# Editing an antibody against a bacterial DUF2007 protein

How does an antibody cover a surface where greasy and charged side chains lie side by side? Burying hydrocarbon releases ordered water, but burying a polar group is costly unless it finds a new partner. Our site, on a bacterial DUF2007 domain-containing protein, poses this problem across a helix, a loop and neighboring strands. All structures and outcomes here are computed, with none measured in the laboratory.

The target sequence: MAFSLFRVKYVPVYTAFDVNRAWIVQEKLLCNGIKASIEVESCTQADLCASKASYSVCVPGNKANKAKELLDK

The starting antibody Fv: VH: QVQLVQSGAEVKKPGSSVKVSCKASGYTFNSLIIHWVRQAPGQGLEWIGYIVLKVGMTEYNQKFKDKATITADESTNTAYMELSSLRSEDTAVYYCARLRPSYLYWGQGTLVTVSS VL: DIQMTQSPSTLSASVGDRVTITCSASSSVVILHWYQQKPGKAPKLLIYTVSNLASGVPARFSGSGSGTEFTLTISSLQPDDFATYYCHQSNNSPYTFGQGTKVEVK

This is the structural model for those sequences.
């Protein structure tokens, strides 16, 4: 019990370079009863990157498999 | 296009409860998420929570967890918010809203006035 | 919880002025909206997802920013623009608003 509460954190299940696409995916997950957030994932080599960000839709870890199944449909 | 029509204004005494309705009409998709937002007189907007009508999933701002209860009747596309143990601080306009990526729709607001 | 803080709380301006309102988030945000609200009315969407102009909104409104700092700009204030403005994040629950910025006539 303590480990699931303590270690439940959001994990990425979908990544896009278009924030509006990520938002649509977030909405789909919410509409299917899965809480979801969006995180910015910056390029790790900032001095070499074109400043293009990626956007990850994240869900609770215990919902990740269900979320991925919904998104594969 | 979704339209959100709310129930009319209410005047309540402290300690009572009130239930505000929000009916979604017009062209709708498979699922509907209705948010509730309040605005006390002269104050800013505060998010209360949402309900997913199809599945009944709710999420609340912790500030309102013991004040507000959000429910829905999917058959009538209606969301409800009940406010319990009303106090004068609960006087506000209460909005329902559809917050979608491409379209944002707000109900007209329901004024709840709590006075002795 | 992501707290949204706007600056300034109140801004006095004249028609024709360039108006800048800022919004600071307590952690990184990408789904950030701007609303206009006039007394007795529901909020009206101006800008969605940081910089996208909503349908029917005049081109004098623009949004910019990234990370935790965001700006709404009105390039040349018009009489219709005296109102209160709110930023709002929809990244994750709770979906918090800034406290608002009232733009009033000087």
């Amino acid at each position: 019990m303590a480990f699931s509460l303590f270690r439940v954190k959001y994990v990425p299940v979908y990544t896009a370079f278009d924030v509006n696409r990520a938002w649509i995916v977030q909405e789909k997950l919410l509409c299917n009863g899965i809480k979801a957030s969006i995180e910015v994932e910056s390029c790790t080599q900032a001095d070499l990157c074109a400043s293009k960000a990626s956007y990850s839709v994240c869900v609770p870890g215990n919902k990740a498999n269900k979320a991925k199944e919904l998104l594969d449909k | 296009q979704v339209q959100l029509v709310q129930s009319g204004a209410e005047v309540k005494k402290p300690g009572s409860s009130v239930k505000v309705s929000c009916k979604a009409s017009g062209y709708t998709f498979n699922s509907l998420i209705i948010h509730w937002v309040r605005q006390a007189p002269g104050q800013g907007l505060e998010w209360i929570g949402y309900i997913v009508l199809k599945v009944g999933m709710t999420e609340y701002n912790q500030k309102f967890k013991d004040k507000a209860t959000i429910t829905a009747d999917e058959s009538t596309n209606t969301a409800y918010m009940e406010l319990s143990s009303l106090r004068s601080e609960d006087t506000a306009v209460y909005y329902c809203a559809r917050l979608r990526p491409s379209y944002l729709y707000w109900g007209q607001g329901t004024l709840v006035t709590v006075s002795s | 919880d992501i707290q949204m803080t706007q600056s300034p709380s109140t801004l006095s301006a004249s028609v024709g002025d360039r108006v800048t309102i800022t919004c600071s988030a307590s952690s990184s945000v990408v789904i950030l909206h701007w609303y206009q609200q006039k007394p007795g009315k529901a909020p009206k969407l101006l800008i969605y997802t940081v910089s996208n102009l909503a349908s029917g909104v005049p081109a004098r409104f623009s949004g910019s920013g990234s990370g935790t700092e965001f700006t709404l700009t009105i390039s040349s204030l018009q009489p219709d623009d005296f109102a209160t403005y709110y930023c709002h994040q929809s990244n994750n629950s709770p979906y918090t608003f800034g406290q608002g910025t009232k733009v009033e006539v000087k």

Numbering runs sequentially along each chain. Antibody residues are marked heavy or light, and all others belong to the target.

In the starting model, heavy S31, I33, V52 and M57 gather around target L30 and C31, while heavy E59 forms a salt bridge with K35. Heavy P101, light I31 and light H33 touch target W23. Light V30 and light N91 reach the target's strands.

## Round 1: heavy P101L

What happens when flexible leucine replaces a rigid proline in CDR-H3? The calculation is indifferent to heavy P101L, so we keep the starting design. Either side chain lies against target W23, and light T49 loses its contact with V19. Leucine finds no additional partner in this pose.

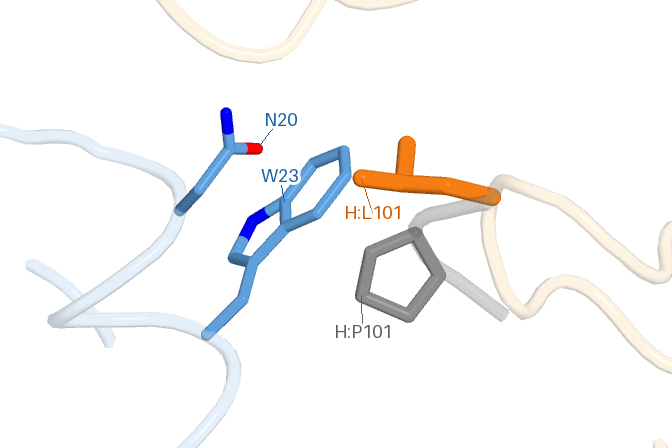
Heavy P101L near target N20 and W23, with the old binder overlaid on the new pose; in all close-ups the old side chain is gray, the new one orange and target residues blue. Throughout, dashed lines are the polar contacts of just the one model drawn; the discussion ignores those that don't recur across predictions.

## Round 2: light V30E

How does a negative charge fare in CDR-L1? Light V30E is disfavored by the calculation. Valine nestles among target V19, V40 and Y55, whereas the glutamate variant cannot be placed reliably. That hydrophobic patch probably offers a carboxylate little in exchange for its water.

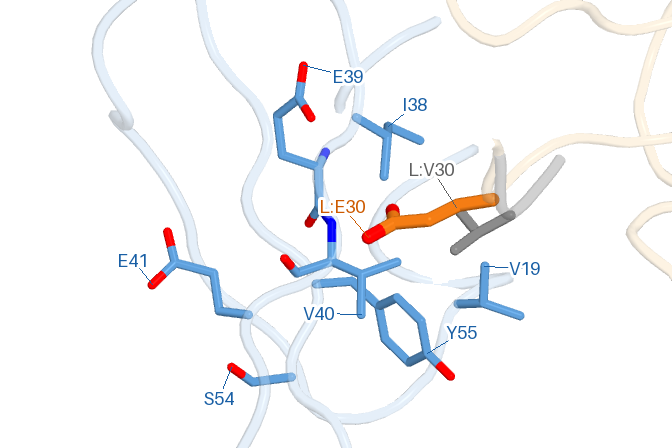
Light V30E, overlaid on the earlier pose, near target V19, V40, Y55 and their neighbors.

## Round 3: light Y95P

Does it matter if CDR-L3 trades an aromatic ring for proline? Light Y95P leaves the prediction about level and is not kept. Tyrosine only grazes target Q26, L30 and A36, and proline makes no lasting contact. Heavy I33 gains packing on E27 and heavy V52 on L30, but light V30 leaves V19, and hydrogen bonds from light T49 and N91 are lost. These shifts may cancel.

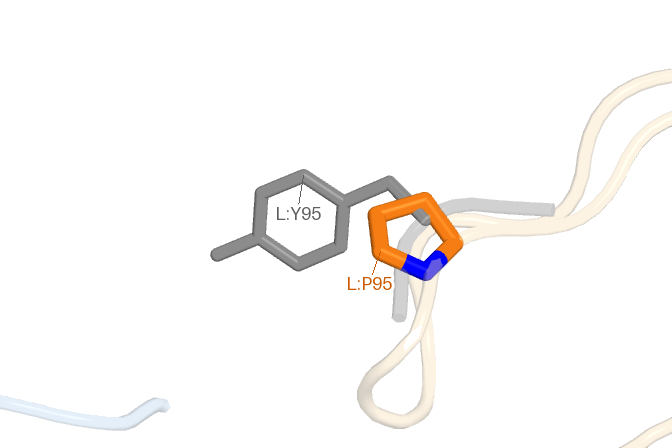
Light Y95P, with the old binder overlaid on the new pose and no target residue close enough to draw.

## Round 4: light N92Y

What about adding a ring elsewhere in CDR-L3? The calculation strongly favors light N92Y, which becomes the best design so far. Asparagine merely brushes target S37, while tyrosine packs against E39 and hydrogen-bonds to it. Its length and hydroxyl plausibly let it cover this strand residue while satisfying a polar group.

Contacts shift elsewhere too. Heavy T58 gains a backbone hydrogen bond to K35, heavy V52 meets L30 and light Y48 meets N20, although light I31 leaves W23.

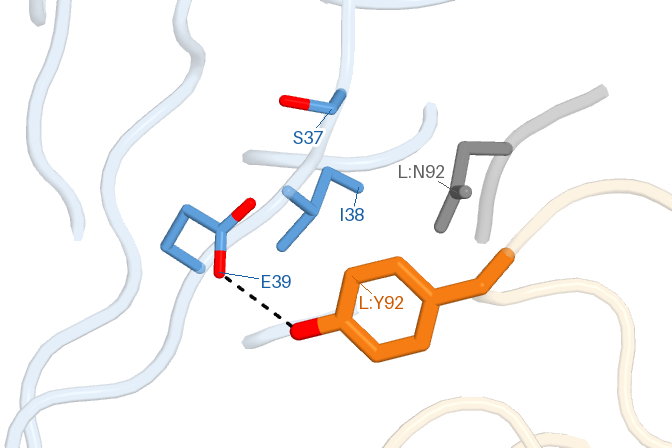
Light N92Y beside target S37, I38 and E39.

## Round 5: heavy M57Y

What does a tyrosine do in CDR-H2? Heavy M57Y is strongly disfavored. Methionine lies along target L30, G33 and K35, where the helix gives way to a loop. With tyrosine, no dependable pose emerges. A pliable chain may follow this contour better than a broad, stiff ring.

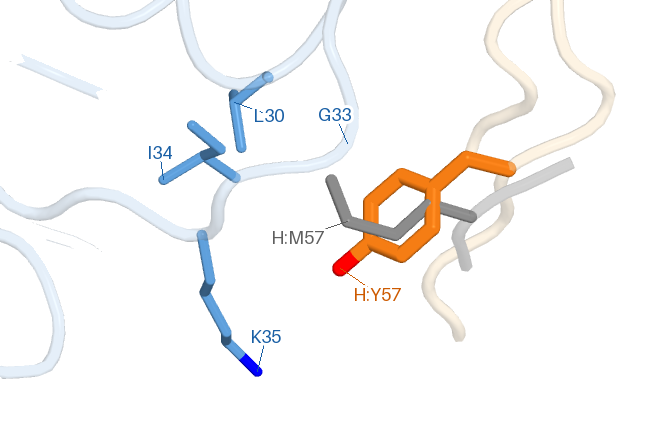
Heavy M57Y beside target L30, G33, I34 and K35.

## Round 6: heavy E59W + light H33L

Suppose we make both CDR-H2 and CDR-L1 greasier? The calculation disfavors heavy E59W + light H33L. Heavy E59 by now scarcely reaches target K35, and tryptophan does pack there. Light L33 rests on W23 as histidine did, while light I31 trades I38 for W23. These contacts do not clearly explain the decline, and we cannot assign it to either edit.

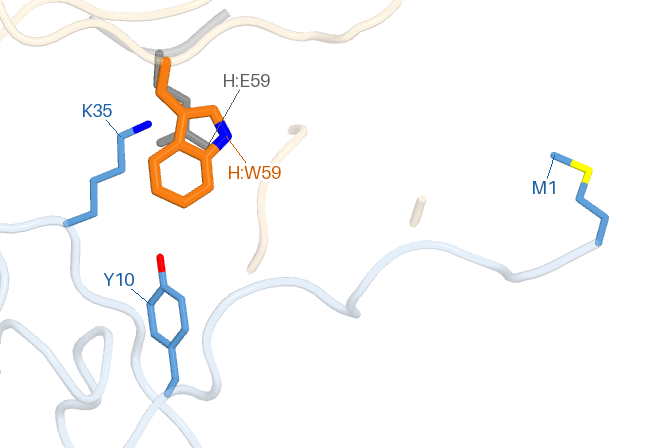
Heavy E59W with target M1, Y10 and K35.

## Round 7: light V30D

How does a shorter acid do in CDR-L1? Light V30D is heavily disfavored by the calculation. Valine's fit against target V19, V40 and Y55 gives way to an uncertain pose. Both acids fare poorly here despite their different lengths, which points to charge as the likely problem.

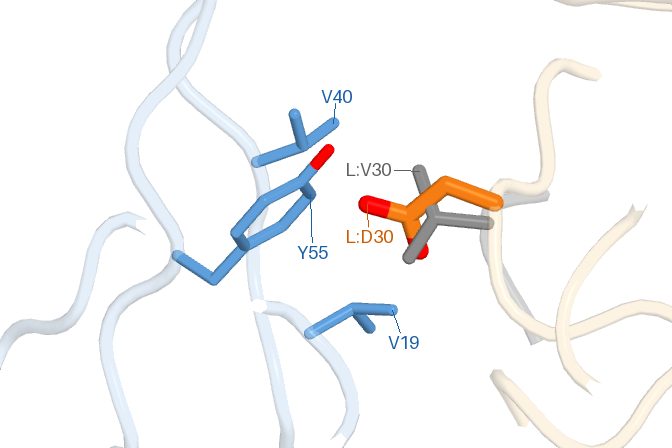
Light V30D, overlaid on the earlier pose, near target V19, V40 and Y55.

## Round 8: light N91G

What if we remove a CDR-L3 side chain altogether? The calculation comes down firmly against light N91G. Asparagine hydrogen-bonds to the backbone of target I38, whereas glycine only skims Q26, S37 and I38. Some packing appears elsewhere, but heavy T58 loses its bond to K35, light Y48 leaves N20 and light T49 leaves W23. The amide may help hold the whole interface in register.

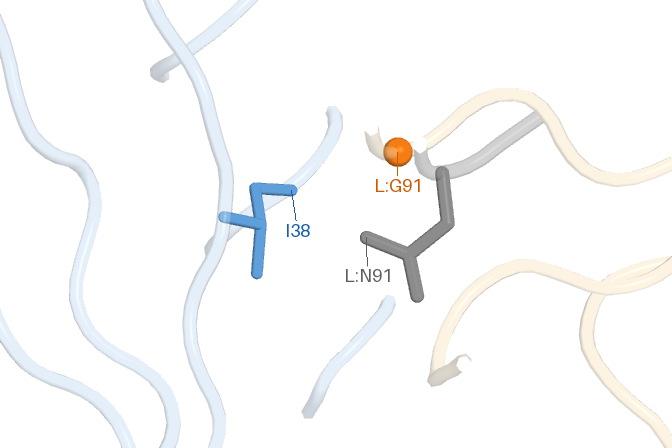
Light N91G beside target I38.

## Round 9: heavy S31N + heavy V52L

How do slightly larger residues sit in CDR-H1 and CDR-H2? Heavy S31N + heavy V52L is strongly disfavored. The original serine touches target C31, and the valine touches L30 and C31, but the variant has no trustworthy pose. Crowding against the helix is plausible, though either edit could be responsible.

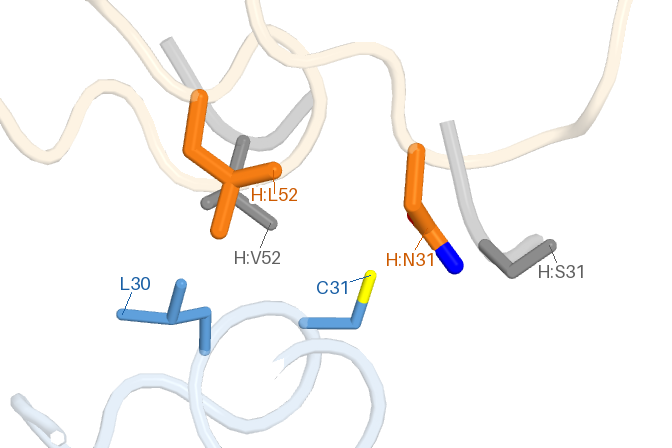
Heavy S31N and heavy V52L near target L30 and C31.

## Round 10: heavy I33D

What follows from putting an acid into CDR-H1? Heavy I33D is disfavored by a wide margin. Isoleucine covers target L30 and C31, and with aspartate the model finds no secure placement. The edit probably sacrifices hydrophobic packing while bringing negative charge close to target E27.

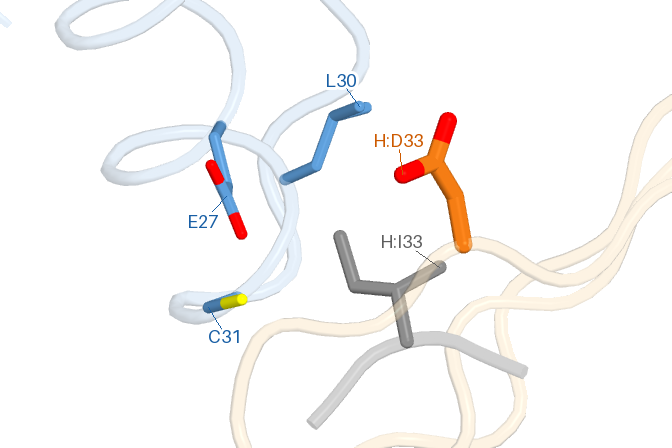
Heavy I33D near target E27, L30 and C31.

## Round 11: heavy P101L

How does the CDR-H3 edit from round 1 fare with light Y92 present? This time the calculation favors heavy P101L, making it the best design so far. Proline here contacts target W23 and I24. Leucine keeps both and extends to N20, while heavy M57 picks up I34.

Light N92Y is the only sequence difference between the two tests. It may have adjusted the pose so that leucine's reach becomes useful. An edit's value can depend on its background.

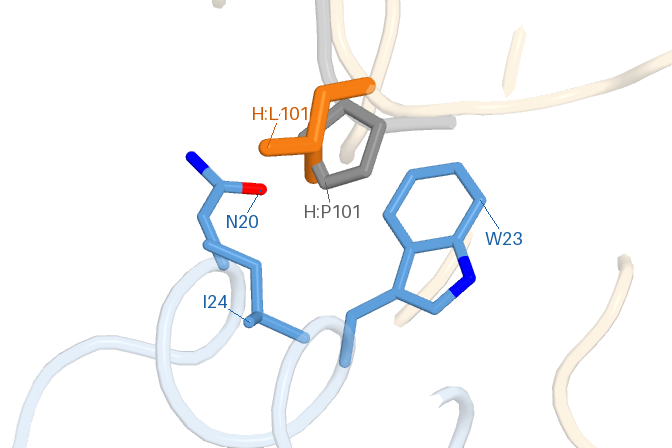
Heavy P101L beside target N20, W23 and I24.

## Round 12: light Y48A + light Y92V

What if two tyrosines shrink, one in the framework and one in CDR-L3? Light Y48A + light Y92V is sharply disfavored. Alanine gives up the contact with target N20. Valine touches S37 but loses tyrosine's packing and hydrogen bond with E39. Despite new contacts elsewhere, heavy R98 loses a salt bridge to E27, and the packing of heavy I33 and V52 thins. The result fits a need for reach at light 92, without isolating that edit.

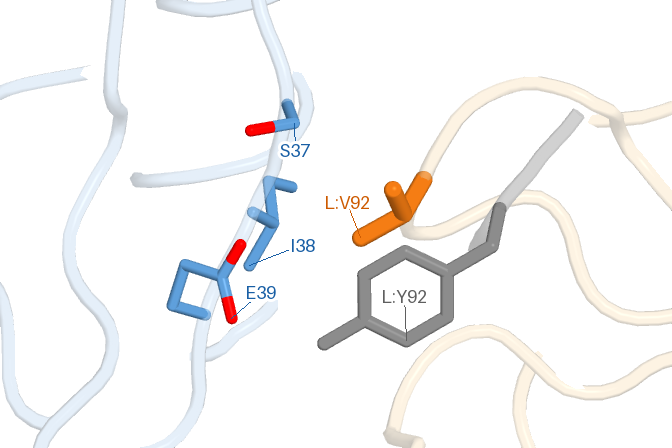
Light Y92V beside target S37, I38 and E39.

## Round 13: heavy T58P

What does proline do to CDR-H2? The calculation strongly disfavors heavy T58P. Threonine makes a backbone hydrogen bond to target K35, and the proline variant settles into no clear pose. Proline lacks a backbone NH and restricts the chain's angles, either of which could disrupt this contact.

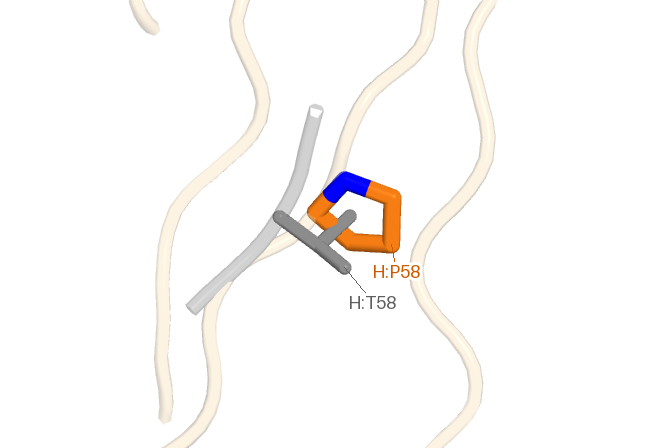
Heavy T58P, overlaid on the earlier pose, with no target residue close enough to draw.

## Round 14: light N91R

Can a long hydrogen-bond donor stand in for a short one in CDR-L3? Light N91R is heavily disfavored. Asparagine's bond to the target I38 backbone gives way to an unresolved pose. Taken with glycine, this suggests that the position needs a polar group at a particular distance.

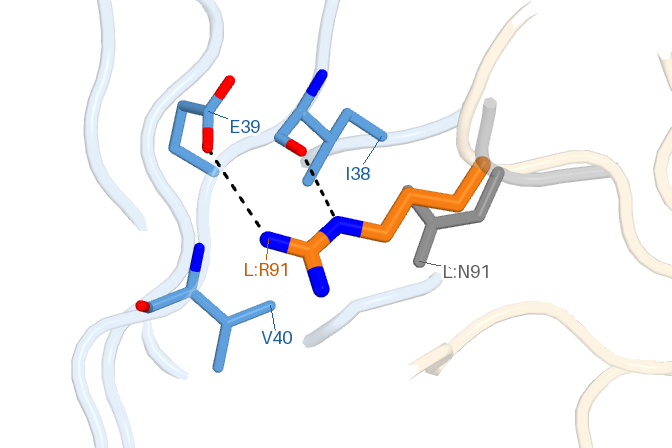
Light N91R near target I38, E39 and V40.

## Round 15: heavy S31A + heavy E59K

What comes of removing a CDR-H1 hydroxyl and reversing a CDR-H2 charge? The calculation weighs heavily against heavy S31A + heavy E59K. The original residues only graze target C31 and K35, respectively, yet the variant cannot be positioned with confidence. Repulsion between heavy K59 and target K35 is possible, but the edits' effects cannot be separated.

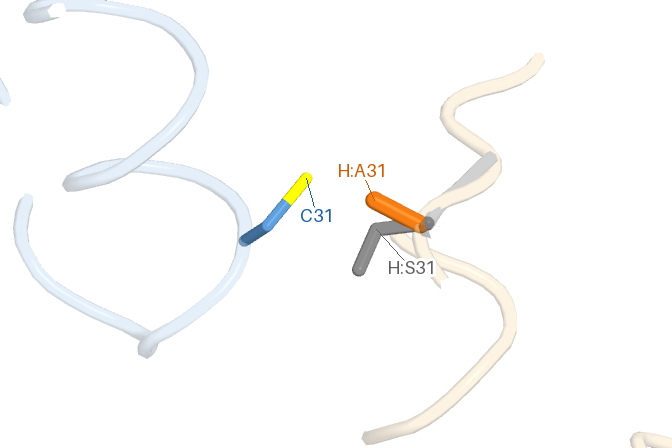
Heavy S31A, overlaid on the earlier pose, near target C31.

## Round 16: heavy I33H

How does a polar ring compare with branched hydrocarbon in CDR-H1? Heavy I33H is strongly disfavored. Isoleucine now spans target E27, L30 and C31, while histidine yields no reliable arrangement. Alongside the aspartate result, this suggests a preference for nonpolar, aliphatic packing.

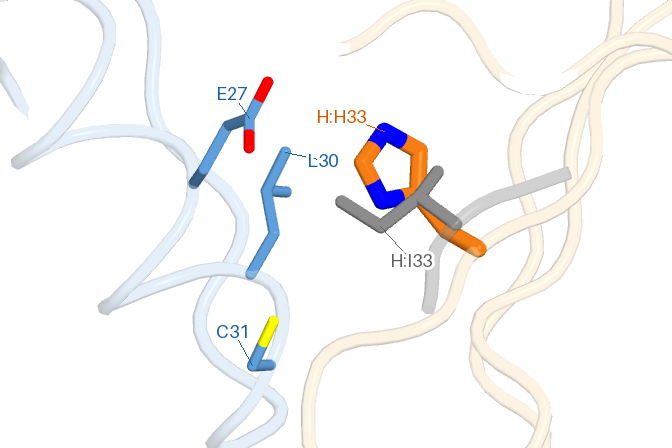
Heavy I33H near target E27, L30 and C31.

## Round 17: heavy R100F + light I31L

What if CDR-H3 trades a charge for a ring while CDR-L1 shifts a methyl branch? Heavy R100F + light I31L is favored by the calculation and becomes the best design so far. Arginine's salt bridge with target E27 is replaced by phenylalanine packing on W23, I24 and E27. At light 31, leucine keeps I38 and exchanges V19 for W23.

Heavy R98 still pairs with E27, which may make the other arginine dispensable. Both new residues cover W23, but neither can take sole credit.

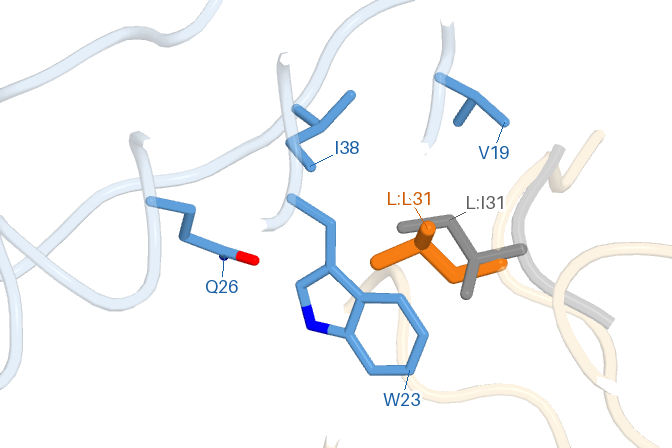
Light I31L among target V19, W23, Q26 and I38.

## What this target wants from a binder

The best design overall carries light N92Y + heavy P101L + heavy R100F + light I31L. The calculation strongly favors it over the start and models its interface with confidence.

Its sequence: VH: QVQLVQSGAEVKKPGSSVKVSCKASGYTFNSLIIHWVRQAPGQGLEWIGYIVLKVGMTEYNQKFKDKATITADESTNTAYMELSSLRSEDTAVYYCARLFLSYLYWGQGTLVTVSS VL: DIQMTQSPSTLSASVGDRVTITCSASSSVVLLHWYQQKPGKAPKLLIYTVSNLASGVPARFSGSGSGTEFTLTISSLQPDDFATYYCHQSNYSPYTFGQGTKVEVK

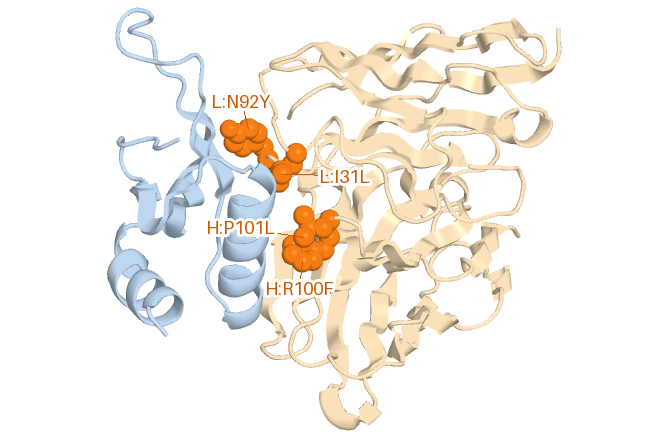
The final complex, with the target pale blue, the binder pale orange and side chains that differ from the start as orange spheres.

Along the helix, the predictions favor hydrophobic coverage. Heavy F100, heavy L101 and light L31 surround target W23, joined by light H33 and T49. Aliphatic heavy I33 and V52 cover L30 and C31, with flexible heavy M57 continuing onto the loop. Nonpolar light V30 suits the patch of V19, V40 and Y55.

For polar groups, the predictions favor well-placed partners: the amide of light N91 for the I38 backbone, and a long, hydrogen-bonding tyrosine at light 92 for E39. The preferred model also retains the heavy T58 backbone bond to K35 and the heavy R98 salt bridge to E27.

The predictions argue against acids at light 30, aspartate or histidine at heavy 33, tyrosine at heavy 57, proline at heavy 58, and glycine or arginine at light 91. The disfavored pairs are warnings only as pairs. Whether any of these antibodies actually binds remains a question for experiment.